# Substitutions in a minibinder for a Photobacterium AraC effector-binding domain-containing protein

Target, an AraC effector-binding domain-containing protein from Photobacterium: MQKETLAAGWLAYVEVTGPYGENYKPALQTLFSWAGKKGLEGGQCIFVYLDDVETTSPQDCRTRVGVTVPEGTSTDGVIALMHLPGGEYATLRKQVTDESQYAPYWQQLNQELSAVSSLSIDGERPCFELYHSVDEENDICDTSFCIPVK

Starting minibinder: GLGDEFRMPESAAKILAEMDSMSIEELKERHDAYEQKVEDNGGDQDSDDAVVAAILYAEYAAREAAQ

This is the structural model for those sequences.
């Protein structure tokens, strides 16, 4: 685990409601086709998790699957825009090679954060996964798991 | 987390290549046909047909918003 300051940014996204880890493909393919038409393929993919699984039923959980975009980017139709807050985050960076690794890595980050008595989760900002790169040939996602802290 | 969802289905790639030549009415017709395929297959939102339906709907919605 590292503590790092992340810059704020803008995210174009499609929101998916339902159990985390499920039914992302139509939303992601919609987002990627939109980004391609806008000439925005250079942005980073970010998955924002809006709801706490311990207090929210799986069917009500919201994921925003998005790509970073320049300030001033316009969106329409099913694509929405959000400001992703900057500030202090507890982060874990991993080479994800299989979907089953996401839950254990989130558990690892939460366990490591809970051991640091000087830090607490900032409930005013969302958790997210930041994709530094996606190696499609080898199915490797270079991923930072990010919990906002104060 | 991101799995293989970054892999575009071949049927979706074909629709994207054709989409600029479709009218708004054709977009709706094609979307409705793919939605029916998804319903006929039990509503599977991980299917290639669900991806195609989503791409067609997004273009339809964007053109409606621009009117």

All structures and binding outcomes described here were predicted by computation, and none was measured.

1. With isoleucine in place of Glu5 in the binder's N-terminal loop, predicted affinity increased. Glutamate had lain against target Tyr24, Lys25 and Leu28, near the like charge of target Glu99. Isoleucine kept the backbone hydrogen bond to target Gln29 and packed against Lys25, Leu28 and Phe47, while binder Leu2 moved from Phe47 to target Val96, Thr97 and Asp98. Less repulsion and better hydrophobic packing probably outweighed two lost backbone hydrogen bonds nearby. This design became the template, the best so far and the basis for further substitutions.

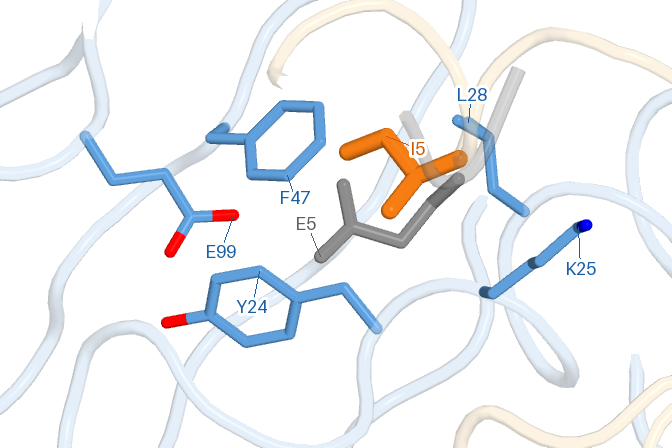
Isoleucine (orange, new) in place of Glu5 (gray, old), with target Tyr24, Lys25, Leu28, Phe47 and Glu99 in blue. The close-ups each come from a single predicted structure, whose polar contacts are dashed; some don't hold up in repeat predictions, and the text doesn't count them.

2. Leucine in place of Gln45, in the loop before binder helix 3, left predicted affinity essentially unchanged. Both side chains rested on target Asn23. Binder Asp46 gained contact with Asn23 and a hydrogen bond to the backbone of target Tyr24, to no evident benefit. The template was kept.

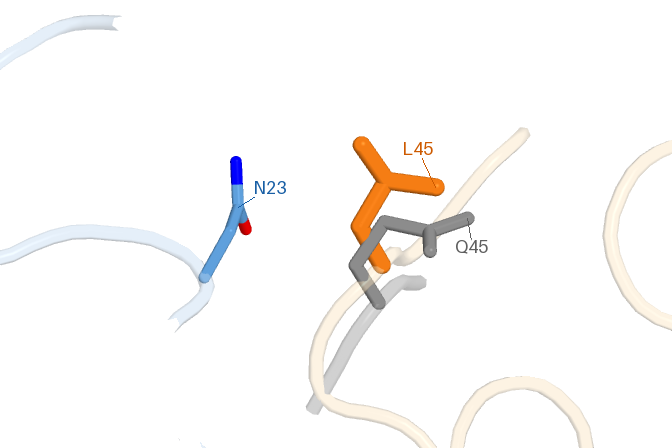
Leucine in place of Gln45, beside target Asn23.

3. This design had lysine in place of Gly3, tyrosine in place of Ile5, and histidine in place of both Leu16 and Ala62. Predicted affinity decreased. The histidines, on helices 1 and 3, formed hydrogen bonds to target Ser33 and Asp76 respectively, and lysine leaned on target Asp139. However, tyrosine did not pack against target Phe47, and binder Asp4 lost its salt bridge and backbone hydrogen bond to target Lys25. These losses in the loop may have outweighed the new polar contacts.

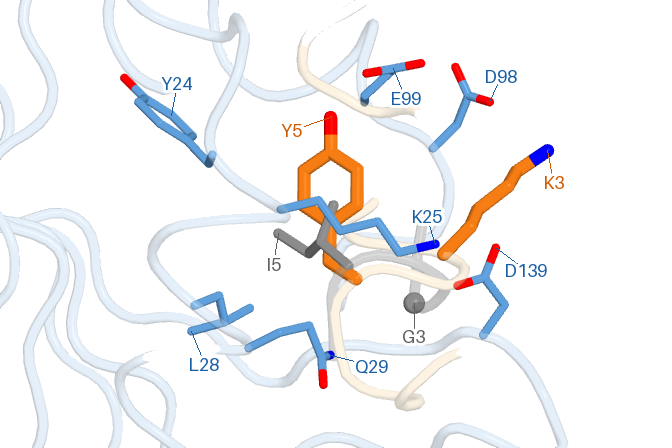
Tyrosine in place of Ile5 and lysine in place of Gly3, with target Tyr24, Lys25, Leu28 and Asp139.

4. Tyrosine in place of Leu16, together with serine in place of Asp46, decreased predicted affinity. Leucine had touched target Ser33, whereas tyrosine reached both Ser33 and Lys37 and hydrogen-bonded to their backbones. Serine gave up only glancing contacts with target Asn23 and Tyr24. The contacts did not explain the decrease.

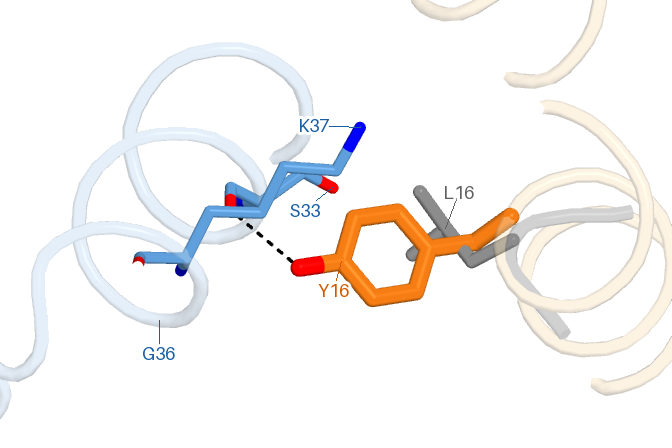
Tyrosine in place of Leu16, with target Ser33, Gly36 and Lys37.

5. Lysine in place of Arg7 was paired with glutamate in place of Ala65, and predicted affinity increased. Arginine had only brushed the target, but lysine packed against target Glu136 and made a backbone hydrogen bond to target Gln29. Near the end of helix 3, where alanine had no steady contact, the longer glutamate reached target Asp76 and hydrogen-bonded to the backbone of Gly77. Either substitution could have been responsible, and both entered the template.

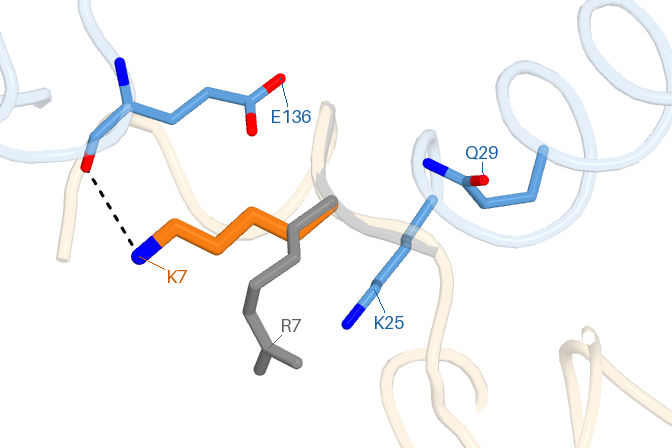
Lysine in place of Arg7, with target Lys25, Gln29 and Glu136.

6. With asparagine in place of Gly1, glutamate in place of Asp4, methionine in place of Phe6 and leucine in place of Ala50, predicted affinity decreased sharply. The phenylalanine ring had sat among target Leu28, Phe32, Cys45, Tyr131, Val134 and Glu136, of which methionine retained Leu28, Phe32 and Val134. Glutamate, despite having the same charge as aspartate, lost the salt bridge to target Lys25, and binder Leu2 shifted back toward target Phe47. New contacts from Asn1 to target Glu99 and from Leu50 to target Pro26 apparently could not compensate.

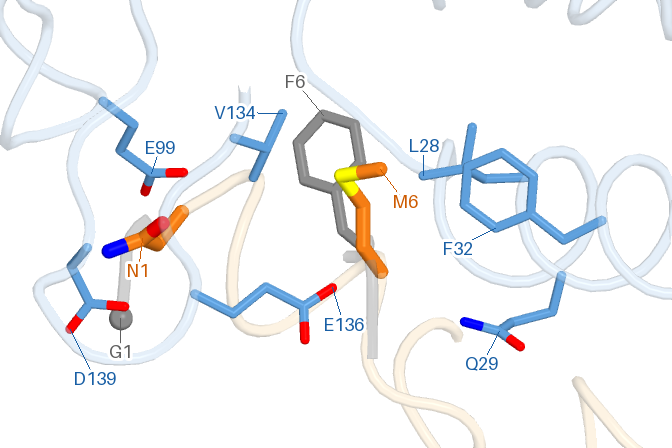
Methionine in place of Phe6 and asparagine in place of Gly1, with target Leu28, Phe32, Glu99 and Val134.

7. Tyrosine in place of Phe6 and serine in place of Asp46 brought a large decrease in predicted affinity. Tyrosine held on to only target Phe32 and Glu136, and the backbone hydrogen bond to target Gln29 disappeared. Its hydroxyl may have fitted poorly in this mostly nonpolar pocket. Serine again lost only marginal contacts, but it had also been in design 4 and could have contributed.

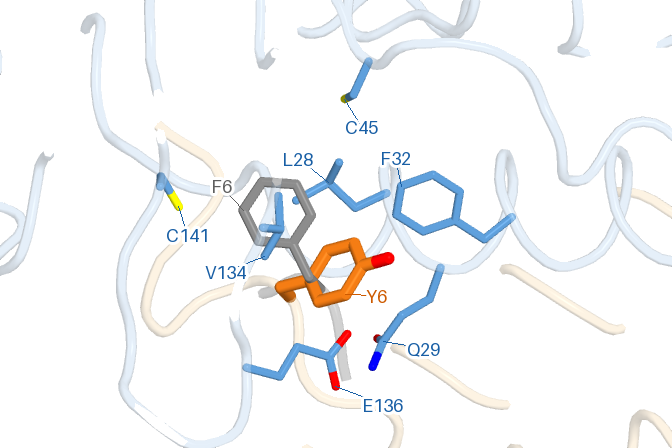
Tyrosine in place of Phe6, with target Leu28, Gln29, Phe32, Cys45, Val134 and Glu136.

8. The substitutions were proline in place of Leu2, glutamate in place of Met19, and leucine in place of both Gln45 and Ile55. Together they increased predicted affinity. Proline kept leucine's contacts with target Val96, Thr97, Asp98, Tyr102, Asp139 and Cys141, dropping Glu99, and may have stiffened the loop. On helix 1, Glu19 formed a salt bridge with target Lys37, where methionine had lacked a stable partner. The packing at binder position 55 moved from target Gln29 to Thr30, and binder Asp46 gained hydrogen bonds to the backbone of target Asn23 and Tyr24. Leu45 had been neutral alone, which suggested that the benefit involved the other substitutions. All four were carried into the template.

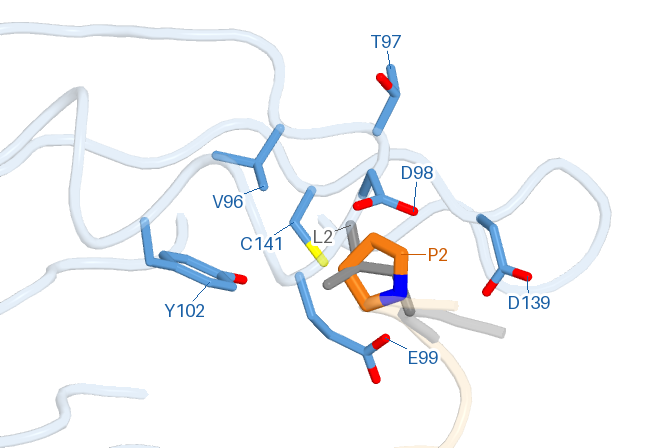
Proline in place of Leu2, with target Val96 through Glu99, Tyr102, Asp139 and Cys141.

9. Phenylalanine in place of Pro2, proline in place of Gly3, leucine in place of Ile5 and methionine in place of Glu19 decreased predicted affinity. Phenylalanine left the site that Pro2 had occupied and touched only target Glu99, while Pro3 lost the backbone hydrogen bond to target Asp139. Leucine, although an isomer of isoleucine, no longer packed against target Leu28 or Phe47, suggesting that shape mattered as well as hydrophobicity. The salt bridge from position 19 to target Lys37 also vanished.

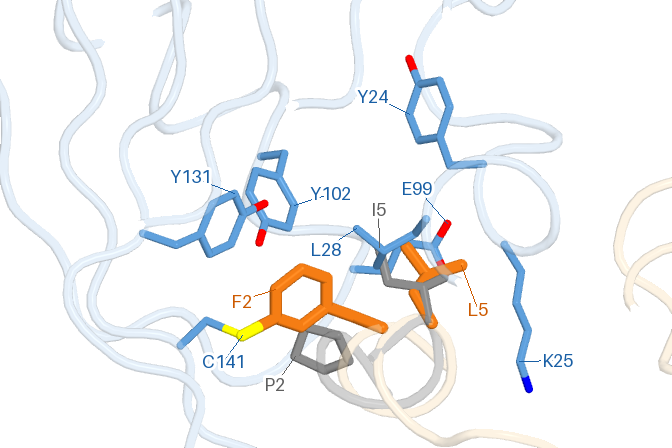
Phenylalanine in place of Pro2 and leucine in place of Ile5, with target Tyr24, Lys25, Leu28, Glu99 and Tyr102.

10. When the binder carried glutamine in place of Pro2 and tyrosine in place of Leu55, predicted affinity decreased greatly. The complex could not be modelled reliably, so the new contacts were unknown. A flexible polar side chain may have suited the site by target Val96 and Tyr102 poorly, or tyrosine may have been too bulky against target Thr30.

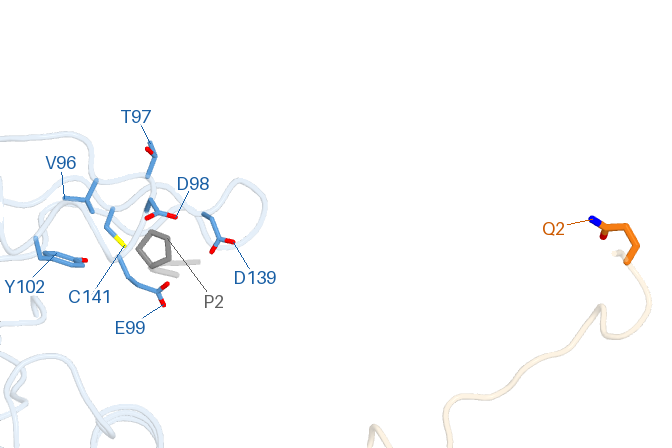
Glutamine in place of Pro2, overlaid on the template's pose, with target Val96 through Glu99, Tyr102, Asp139 and Cys141.

11. Glycine in place of Pro9 caused a large decrease in predicted affinity on its own. Proline had rested against target Lys25, and without it the binder's placement became uncertain. Proline restricts the backbone whereas glycine frees it, so Pro9 plausibly helped hold the N-terminal loop in shape as well as supplying a contact.

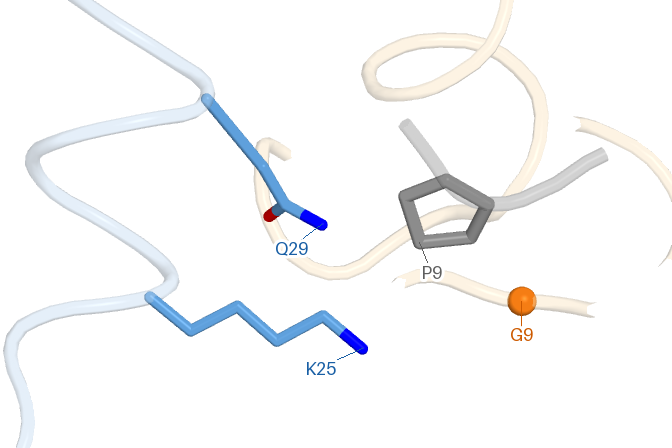
Glycine in place of Pro9, with target Lys25 and Gln29.

12. This design combined phenylalanine in place of Ile5, alanine in place of Val51, phenylalanine in place of Ala62 and aspartate in place of Glu65. Predicted affinity decreased steeply, and no dependable binding arrangement emerged. In the template, Val51 had packed against target Lys25, Pro26 and Gln29, and Glu65 had reached target Gly77. Shorter side chains might have fallen short of those partners, and the added rings might have crowded the target near Leu28 and Asp76.

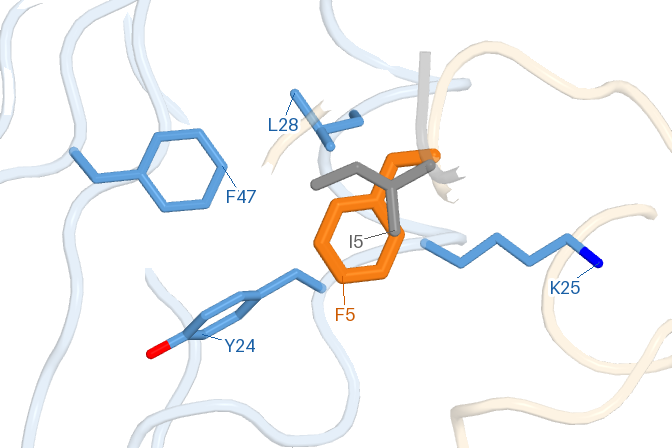
Phenylalanine in place of Ile5, with target Tyr24, Lys25, Leu28 and Phe47.

13. With arginine in place of Glu59 on helix 3, predicted affinity decreased sharply. Glutamate had formed a salt bridge with target Lys37. The variant could not be positioned with confidence, but the charge reversal presumably turned an attraction into a repulsion.

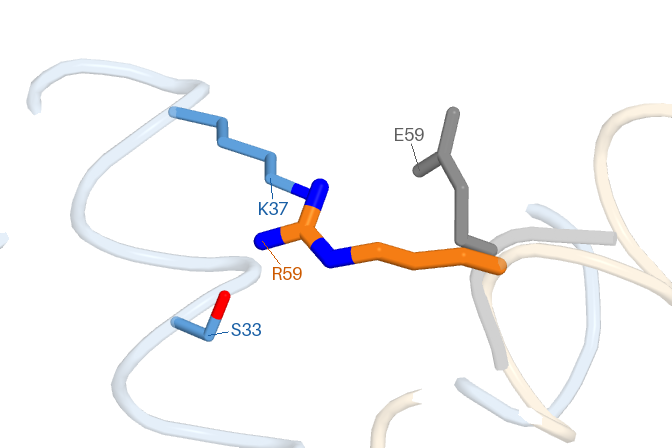
Arginine in place of Glu59, overlaid on the template's pose, with target Ser33 and Lys37.

14. Aspartate in place of Gly1, valine in place of Ile5, serine in place of Leu16 and histidine in place of Glu65 produced a large decrease in predicted affinity. Aspartate made a backbone hydrogen bond to target Glu99 but set its negative charge beside target Asp139, which lost its bond to binder Gly3 and gained a salt bridge with binder Lys7. Valine, one carbon smaller than isoleucine, missed target Phe47. Serine only grazed target Ser33, and histidine lost the contacts with target Asp76 and Gly77. Any of these could have contributed.

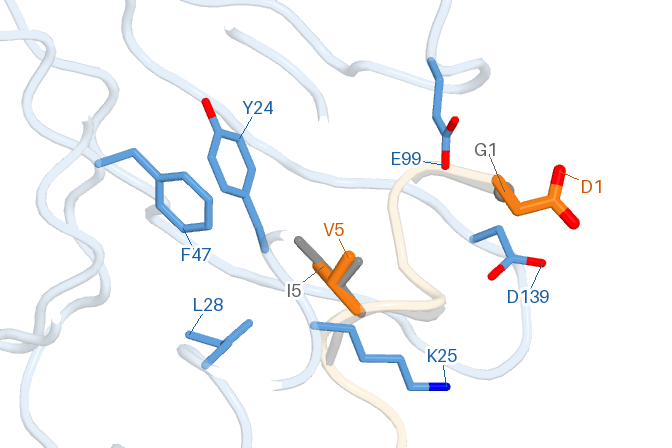
Valine in place of Ile5 and aspartate in place of Gly1, with target Lys25, Leu28, Phe47, Glu99 and Asp139.

15. The binder received arginine in place of Glu19, glycine in place of Ala54, valine in place of Ala61 and leucine in place of Ala62. Its predicted affinity decreased greatly, and the model was too uncertain to show new contacts. Arginine removed an acidic partner of target Lys37, while glycine removed the methyl group that had faced target Pro26 and may have destabilized helix 3. Crowding near target Asp76 to Val78 by the two enlarged side chains was also possible.

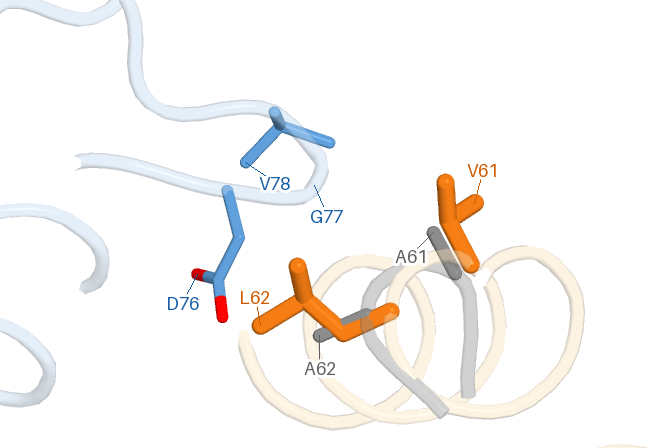
Leucine in place of Ala62 and valine in place of Ala61, overlaid on the template's pose, with target Asp76, Gly77 and Val78.

16. With threonine in place of Asp4, phenylalanine in place of Ile5, tyrosine in place of Glu19 and leucine in place of Ala62, there was a steep decrease in predicted affinity. The salt bridges from binder positions 4 and 19 to target Lys25 and Lys37 were lost. Phenylalanine kept the backbone hydrogen bond to target Gln29 but none of isoleucine's packing. Leu62 took over contact with target Asp76 from binder Glu65, and a new salt bridge from binder Asp48 to Lys25 evidently did not offset the losses.

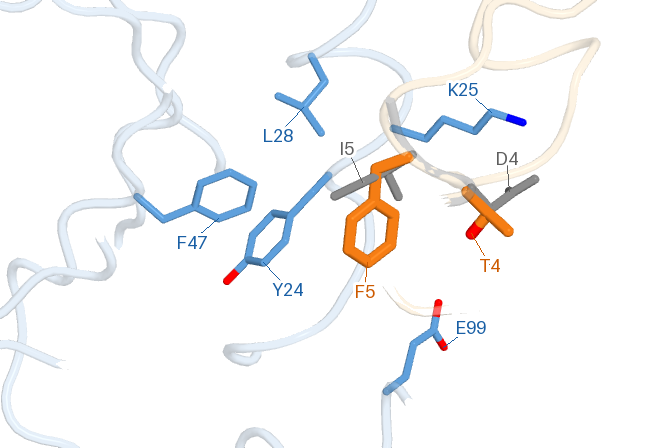
Phenylalanine in place of Ile5 and threonine in place of Asp4, with target Tyr24, Lys25, Leu28, Phe47 and Glu99.

17. Valine in place of Pro2 and glycine in place of Ala58 greatly decreased predicted affinity. No trustworthy complex was obtained. Ala58 had only skimmed target Thr30 and Val78, so any cost of glycine more likely came from loosening helix 3. Valine lacked the ring that may have fixed Pro2 in its site, but the two effects could not be separated.

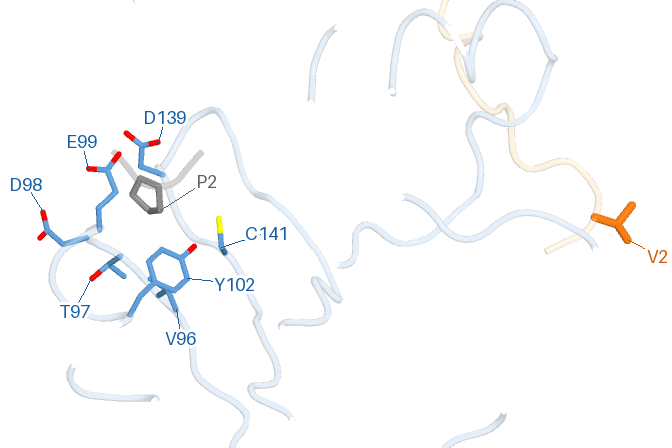
Valine in place of Pro2, overlaid on the template's pose, with target Val96 through Glu99, Tyr102, Asp139 and Cys141.

18. Isoleucine in place of both Leu16 and Asp48 led to a large decrease in predicted affinity, with the binder's position left unresolved. Leu16 had packed against target Ser33, and Asp48 had made only slight contact with target Lys25. Those modest contacts did not account for the size of the effect, though branched isoleucine might have disturbed the binder's helices.

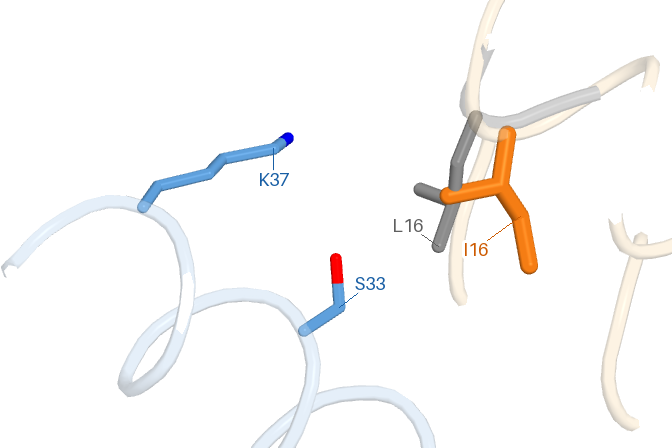
Isoleucine in place of Leu16, overlaid on the template's pose, with target Ser33 and Lys37.

Design 8 was the best overall, with a confidently modelled interface and a large increase in predicted affinity over the start. It carried the new residues Pro2, Ile5, Lys7, Glu19, Leu45, Leu55 and Glu65.

Final minibinder: GPGDIFKMPESAAKILAEEDSMSIEELKERHDAYEQKVEDNGGDLDSDDAVVAALLYAEYAAREEAQ

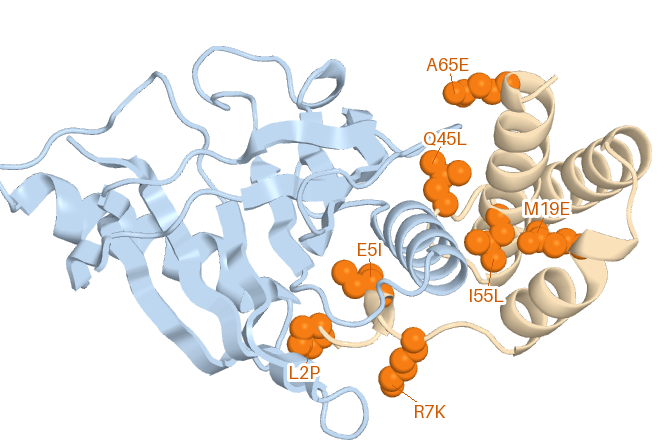
The final complex, with the target in pale blue, the binder in pale orange and side chains that differ from the start as orange spheres.

The predictions favored a binder whose N-terminal loop fitted the target's nonpolar sites closely. Isoleucine at binder position 5 was the only substitution shown to help alone, and the only residue there seen to pack against target Phe47. Beside it, the favored design had phenylalanine at position 6 in the pocket around target Leu28, Phe32 and Val134, compact proline at position 2 by target Val96 and Tyr102, and rigid proline at position 9. Backbone hydrogen bonds tied this loop to target Gln29 and Asp139.

The predictions also favored acidic side chains facing the target's lysines: binder Asp4 at Lys25, and binder Glu19 and Glu59 at Lys37, with the clearest evidence for Glu59. Binder Leu16, Val51, Ala54 and Leu55 added nonpolar packing, while Lys7 and Glu65 reached target Glu136 and Gly77. The changes to avoid were a positive charge facing target Lys37, glycine at binder position 9 and, less certainly because they were tested in combinations, glycine in helix 3 or differently shaped side chains at positions 2, 5 and 6. Extra hydrogen bonds elsewhere did not reliably increase predicted affinity.